The target is the type II secretion system protein GspE N-terminal domain-containing protein from Phycisphaerae.

Target sequence: MNLDVISSDARCMTTSTRIGDLLCAAGELEPNELTRLLKLQESSPARPLGALAEEHAGVDPAAVEAAWAAQMSQWGGRVDPRRLYPEKEAKQLVTPRRARQFNILPVSRQGERLSYCTTPLGLVSAHRFVTNVLGLVSEPMLAMRSELHEAIERHYPASGRDAA

Starting nanobody, numbered sequentially along the chain: DVQLVESGGGLVQAGGSLGLSCAASGTDISLSVMGWYRQAPGKQREMVATSLSFPGTNYADSAKGRFTISRDNAKNTVYLQMNSLKPEDTAVYYCNYQSLLLGGDGPEYWGQGTQVTVSS

This is the structural model for those sequences.
């Protein structure tokens, strides 16, 4: 079962959480192009529709990222890391350089579980770092890049200045 | 191959409670949106609740205050606790997995469904 909950009809649905429908609603993809991409995806089912849209319909990568952000907001998953209170034990797991490099803000550790903020683009790298390097169960929270960078600077100041 | 197996469905009296679970294999739910959808006879499948890899959740209006989605990434499992059940909640409940890969429309998978029947 694909883009639509019940049907894979090639329509732009303004209430859908699927990337193809969101791109159409934003005017970045025409309905007939969506139909073609869904057909291509049937023969390449491991390929995300956003990737096919960039490759086969010339959709701007920035538009695909914006559609992803809209999708995330509809799922209720975005957090504002500037409103969080990272625990000292969690922050100590990551150096300031690594926090900036991987876009990670560790927030709390509960046994073998680490809750942390990252961006959609940083998610895979952050997840692998937490699981493979830290050896912890990954519990990512997704945030917008600018809000996360501000929170990282607060908690990991470049000059070594203490953050509140 | 990705598989989602729902369990916990059954018959319950109105006002009662029921807990559903969905065990995932062949994938890592830490990088996914997990969801519960339902389909009553003669109706289209509708969202009940979604959980982005951690606490971000969204609920259908009909579920707010009564249903709670949760997940355990270590067990690769997502749950739906349903309280104060009404006959209108009678449906087949489906687990849904959606990958968070860049581009936002990665592979999507569905479970076989579990029947929930709420008697009056």

All structures and binding outcomes described here are computational predictions, and none has been measured.

The first mutant changes L to I at position 52 and G to R at position 56, both in CDR2. Predicted affinity decreases, so the starting design remains the reference, the best design so far. Binder L52 packs against target M72, W75 and L142, while G56 grazes target W75, G76 and G77. The mutant cannot be placed reliably, leaving open whether the differently branched isoleucine or the bulky arginine is responsible.

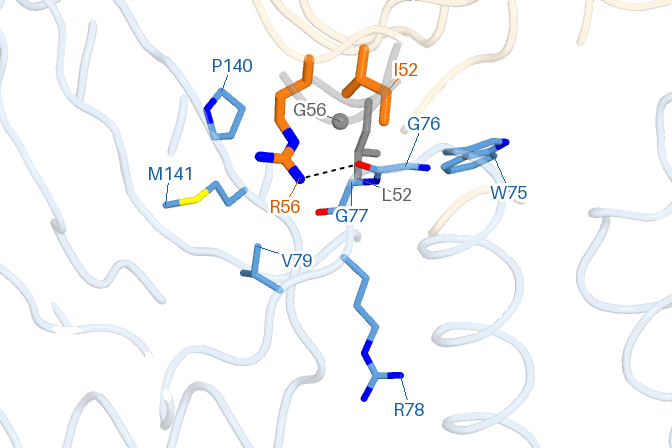
The edits at positions 52 and 56 near target W75, G76 and G77, with old side chains gray, new ones orange and target residues blue. These views use one predicted model apiece and draw its polar contacts as dashes; the text counts only contacts that most of the models share.

Next come V to L at position 33, P to I at position 55 and D to K at position 105, one in each CDR. The predicted effect is strongly negative. In the reference, V33 meets target W75, P55 meets target M141, and D105 forms a salt bridge with target R18. No dependable pose emerges. Reversing a charge beside an arginine is a plausible cause, though it is not isolated.

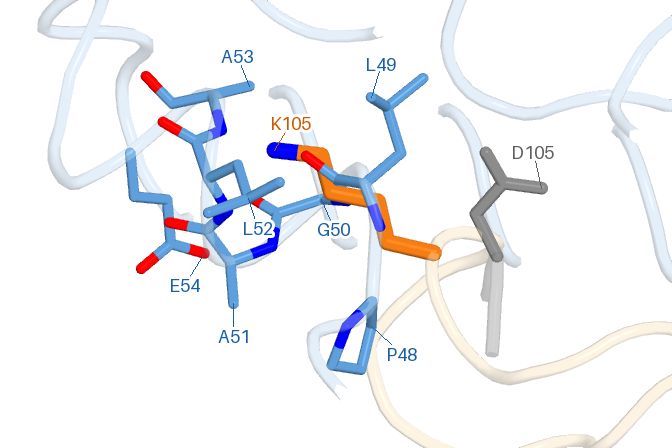
D to K at position 105, overlaid on the reference pose near target P48 and L49.

Changing S to N at position 30, L to V at position 52 and G to T at position 103 is predicted to impair binding. In CDR1, N30 loses the hydrogen bond that serine makes to the target S138 backbone. The shorter V52 touches target W75 and G77 but no longer M72 or L142, and T103 in CDR3 only brushes the surface. Binder D28 and S53 also lose hydrogen bonds to target H127 and the P140 backbone, suggesting a wider loosening.

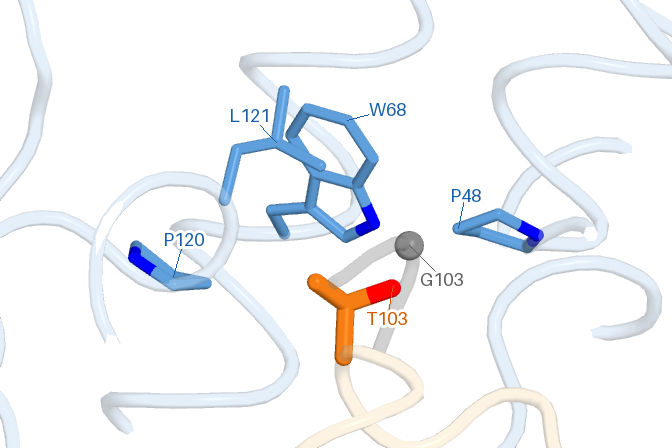
G to T at position 103 near target W68 and P120, with the reference overlaid on the mutant's pose.

Within CDR3, L to N at position 100 with G to P at position 103 is predicted to be highly deleterious. Binder L100 normally rests against target W75 and L123, and G103 lightly touches target I19 and W68. The new pose is uncertain, but asparagine would put a polar amide in a hydrophobic contact, and proline would restrict the loop's backbone.

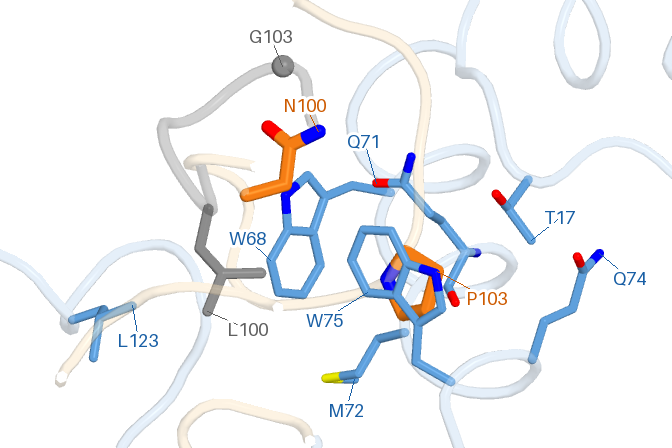
The edits at positions 100 and 103, overlaid on the reference pose near target W68, W75 and L123.

On its own, G to Y at position 104 underperforms in silico. The backbone of binder G104 hydrogen-bonds to target Q71, and the mutant has no trustworthy pose. The loop may need glycine's flexibility or small size here.

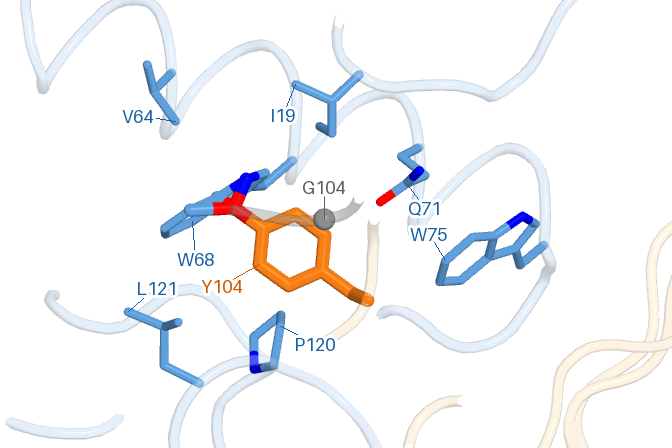
G to Y at position 104, with target W68, Q71 and W75.

The single CDR2 edit N to K at position 58 is predicted to improve binding. Asparagine hydrogen-bonds to the target Q74 backbone, whereas lysine reaches the backbone of target S73 and lies against W75. Its long aliphatic stem suits an aromatic ring, which may outweigh the loss of binder S53's packing with target P140 and of binder D105's salt bridge. This mutant becomes the reference.

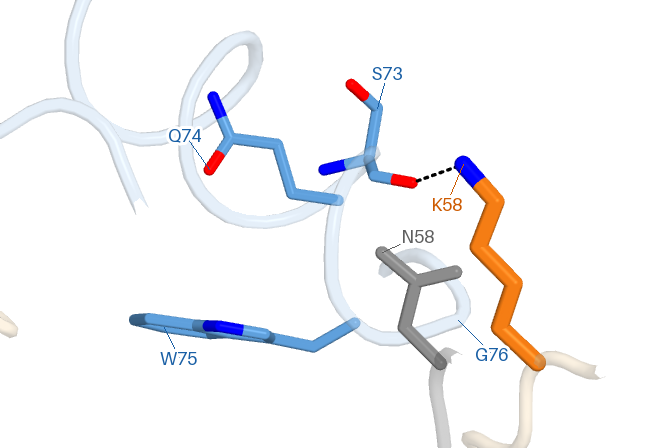
N to K at position 58, beside target S73, Q74 and W75.

With D to S at position 28, P to L at position 55 and G to D at position 104, predicted affinity decreases sharply. Reference D28 hydrogen-bonds to target H127, P55 sits against target V79 and M141, and G104 bonds to target Q71. Serine may be too short, and replacing proline and glycine may reshape their loops, but no reliable structure distinguishes these possibilities.

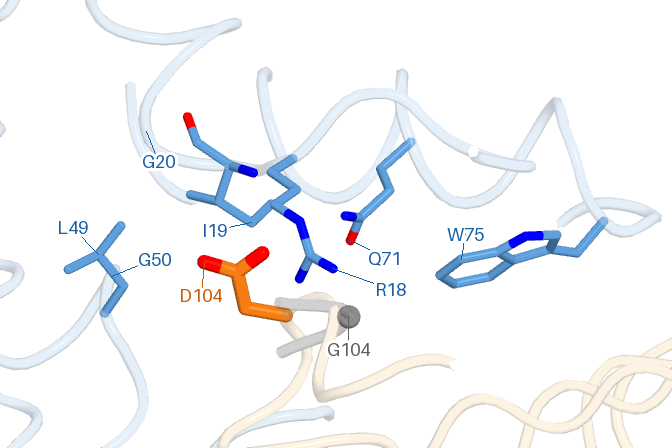
G to D at position 104, overlaid on the reference pose near target R18 and Q71.

Pairing L to R at position 31 with E to D at position 108 has a strongly negative predicted effect. L31 in CDR1 packs against target L123 and H127, while E108 in CDR3 touches and hydrogen-bonds to target T15. The mutant's placement is unresolved. Arginine would bring charge into a nonpolar contact, and aspartate would keep glutamate's charge with less reach.

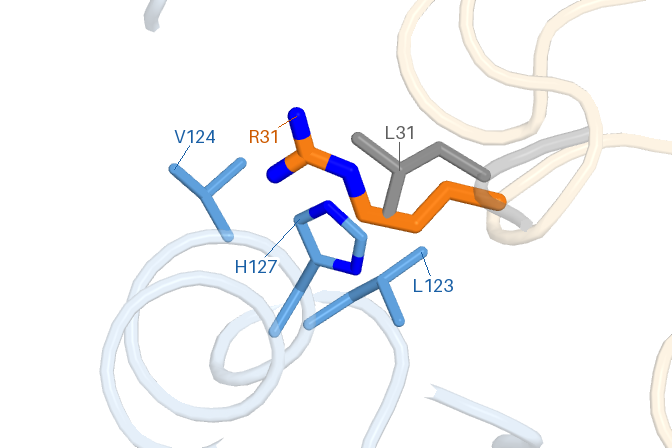
L to R at position 31, overlaid on the reference pose beside target L123, V124 and H127.

Another mutant combines S to E at position 30, L to H at position 31 and T to I at position 50, and it underperforms badly in silico. Binder S30 and T50 hydrogen-bond to the backbones of target S138 and W75, respectively. The edits remove these small hydroxyl side chains and make position 31 more polar. Any of them could explain why no convincing complex is predicted.

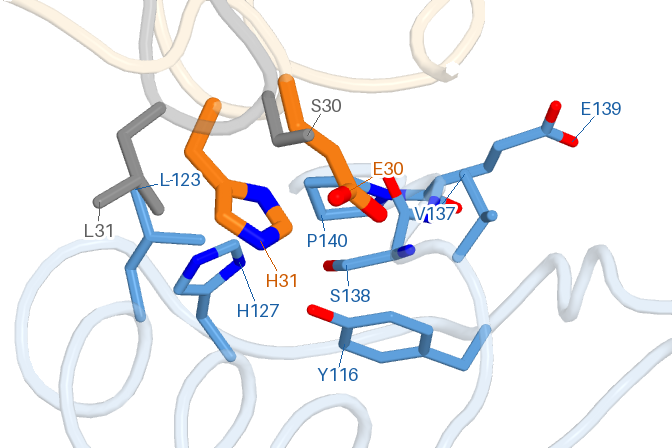
The edits at positions 30 and 31, overlaid on the reference pose near target L123, H127 and S138.

L to V at position 101, alone, is predicted to impair binding severely. This CDR3 leucine leans on target V124, and with valine the binder has no well-defined pose. Valine is shorter and branches next to the backbone, so reach or loop shape may matter more here than hydrophobicity.

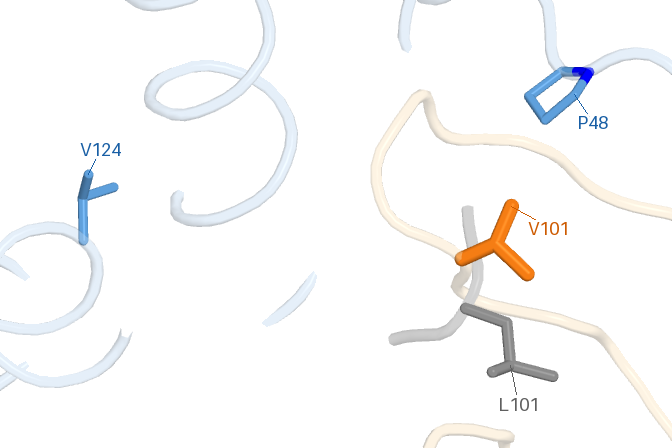
L to V at position 101, with target P48 and V124.

For D to T at position 105, predicted affinity decreases steeply. In the current reference, D105 packs against target R18, I19 and L49, with backbone-mediated hydrogen bonds to R18 and I19. Threonine retains only L49 and finds a hydrogen bond to target Q41. Since this reference already lacks the salt bridge, aspartate's value seems to extend beyond that charge pair.

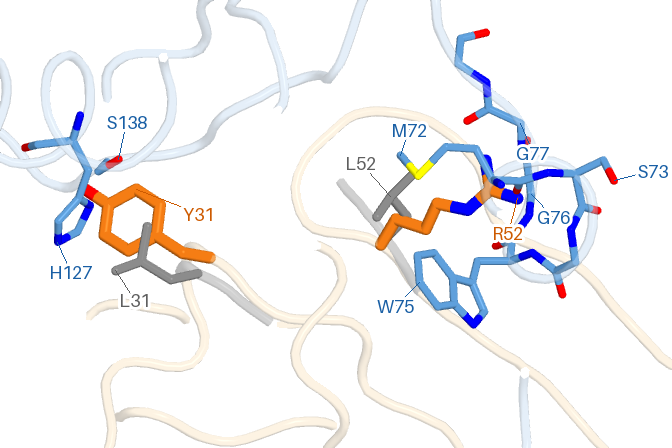
L to R at position 52 and L to Y at position 31, overlaid on the reference pose near target M72, W75 and H127.

That pair of edits, L to R at position 52 and L to Y at position 31, belongs to a separate mutant, tried just before the edit at position 105, which also carries T to V at position 50. It is predicted to be highly deleterious and has no reliable pose. Arginine would place a charge among target M72, W75 and L142, tyrosine may crowd target L123 and H127, and valine lacks threonine's hydroxyl. Like D to T at position 105, these edits are dropped.

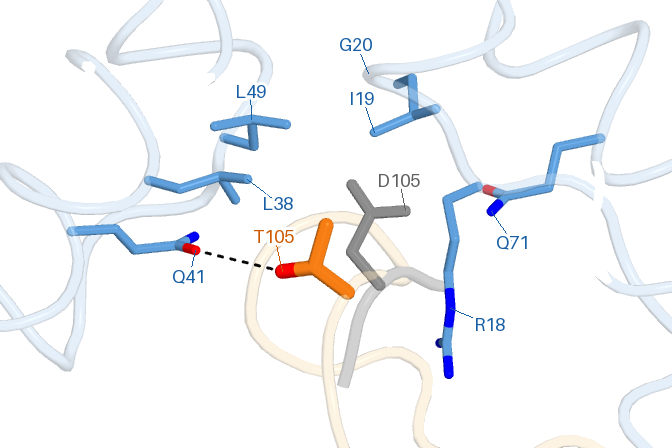
D to T at position 105, with target R18, I19, Q41 and L49.

Reverting K to N at position 58 while changing L to R at position 101 is predicted to be beneficial. Binder N58 regains its bond to the target Q74 backbone and also touches W75. R101 keeps the contact with target V124, although binder L100 loses target L142. Arginine's long stem may stand in for leucine, but the contacts do not clearly explain the gain. Both edits enter the reference.

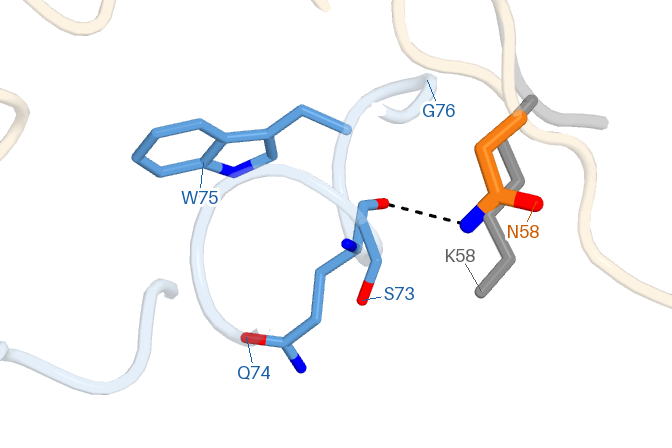
K to N at position 58, beside target S73, Q74 and W75.

The combination of L to F at position 52, R to L at position 101 and G to M at position 104 greatly underperforms in silico. Binder F52 keeps target W75 and L142 but loses M72, and L101 still meets target V124. M104 trades glycine's hydrogen bond for packing against target Q71, W75, P120 and L142. The binder shifts, and its D28, S30 and T50 lose their hydrogen bonds, so new local packing appears to cost the wider fit.

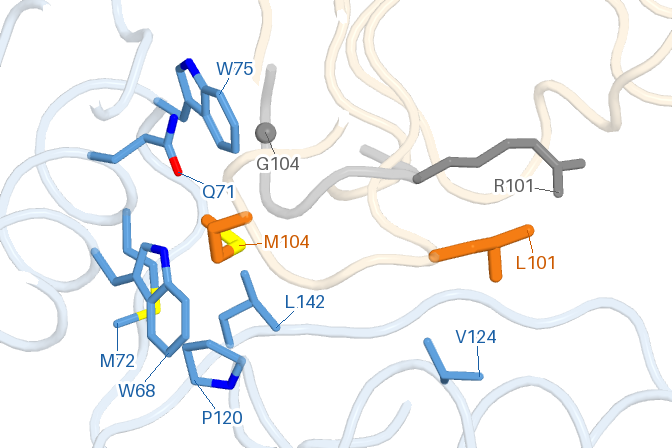
The edits at positions 104 and 101, with target Q71, W75, P120 and V124.

With F to M at position 54, N to K at position 58 and L to Y at position 102, predicted affinity increases. Binder M54 only skims target M141, K58 lies against target W75 without a hydrogen bond, and Y102 meets target A46 as leucine does. Binder E108 gains packing with target T15, while S53 loses its bond to the target P140 backbone. No single edit can be credited, and all three pass into the reference.

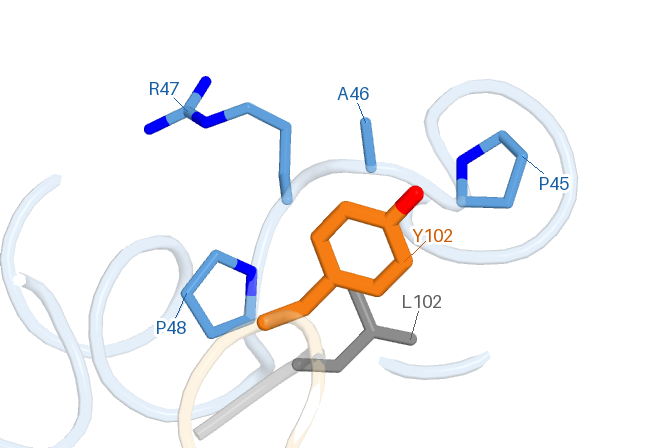
L to Y at position 102, beside target P45, A46 and P48.

The predicted effect of P to G at position 55 with Q to R at position 98 is strongly negative. Binder P55 now only grazes target V79 and M141, while Q98 in CDR3 presses against target W75. The mutant's pose is uncertain. Glycine may loosen CDR2, or the larger, charged arginine may disturb packing around the tryptophan.

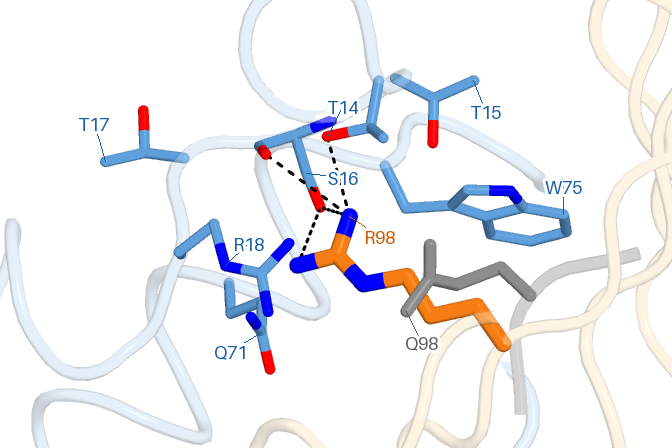
Q to R at position 98, with target R18, Q71 and W75.

Changing L to F at position 52, K to N at position 58 and R to I at position 101 is predicted to impair binding greatly. Binder F52 leaves target M72 and W75 for L123, P140, M141 and L142, and N58 exchanges packing with target W75 for a bond to the Q74 backbone. I101 keeps target V124 and removes a positive charge near target R128. Any relief from repulsion seems outweighed, perhaps by poorer coverage of W75.

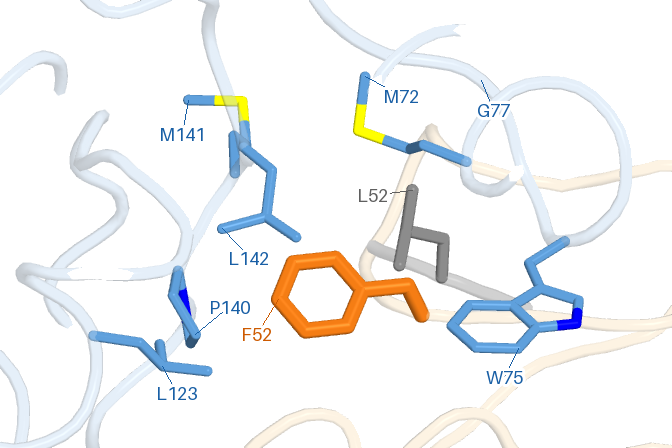
L to F at position 52, with target M72, W75, M141 and L142.

The best design overall carries F to M at position 54, N to K at position 58, L to R at position 101 and L to Y at position 102. It far outperforms the starting design in silico, and its interface is predicted with confidence.

Final sequence: DVQLVESGGGLVQAGGSLGLSCAASGTDISLSVMGWYRQAPGKQREMVATSLSMPGTKYADSAKGRFTISRDNAKNTVYLQMNSLKPEDTAVYYCNYQSLRYGGDGPEYWGQGTQVTVSS

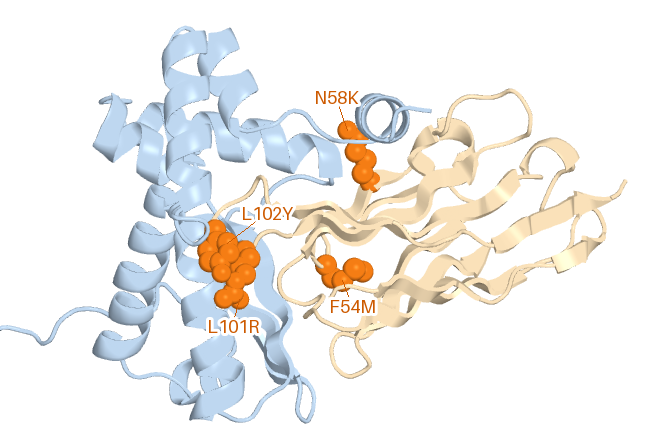
The final complex, with the target pale blue, the binder pale orange and side chains that differ from the start as orange spheres.

The predictions favor a binder that surrounds target W75 with V33, T50, L52, K58, Q98 and L100. Lysine at position 58 is the only edit predicted to help in isolation. Every mutant replacing L52, or replacing L31 beside target L123 and H127, underperforms, though always alongside other edits. Around this core, short polar binder residues supply hydrogen bonds, D28 to target H127 and both S30 and N73 to the target S138 backbone, while framework D72 pairs with target R113.

In CDR3, the predictions favor leucine or arginine at position 101 against target V124, glycines at positions 103 and 104, and aspartate at position 105 beside target R18 and I19. Single edits argue against valine at 101, tyrosine at 104 and threonine at 105. Combined edits suggest, less directly, avoiding polar or charged replacements for the leucines at 31, 52 and 100, and bulk that gains local contacts at the expense of the surrounding hydrogen bonds.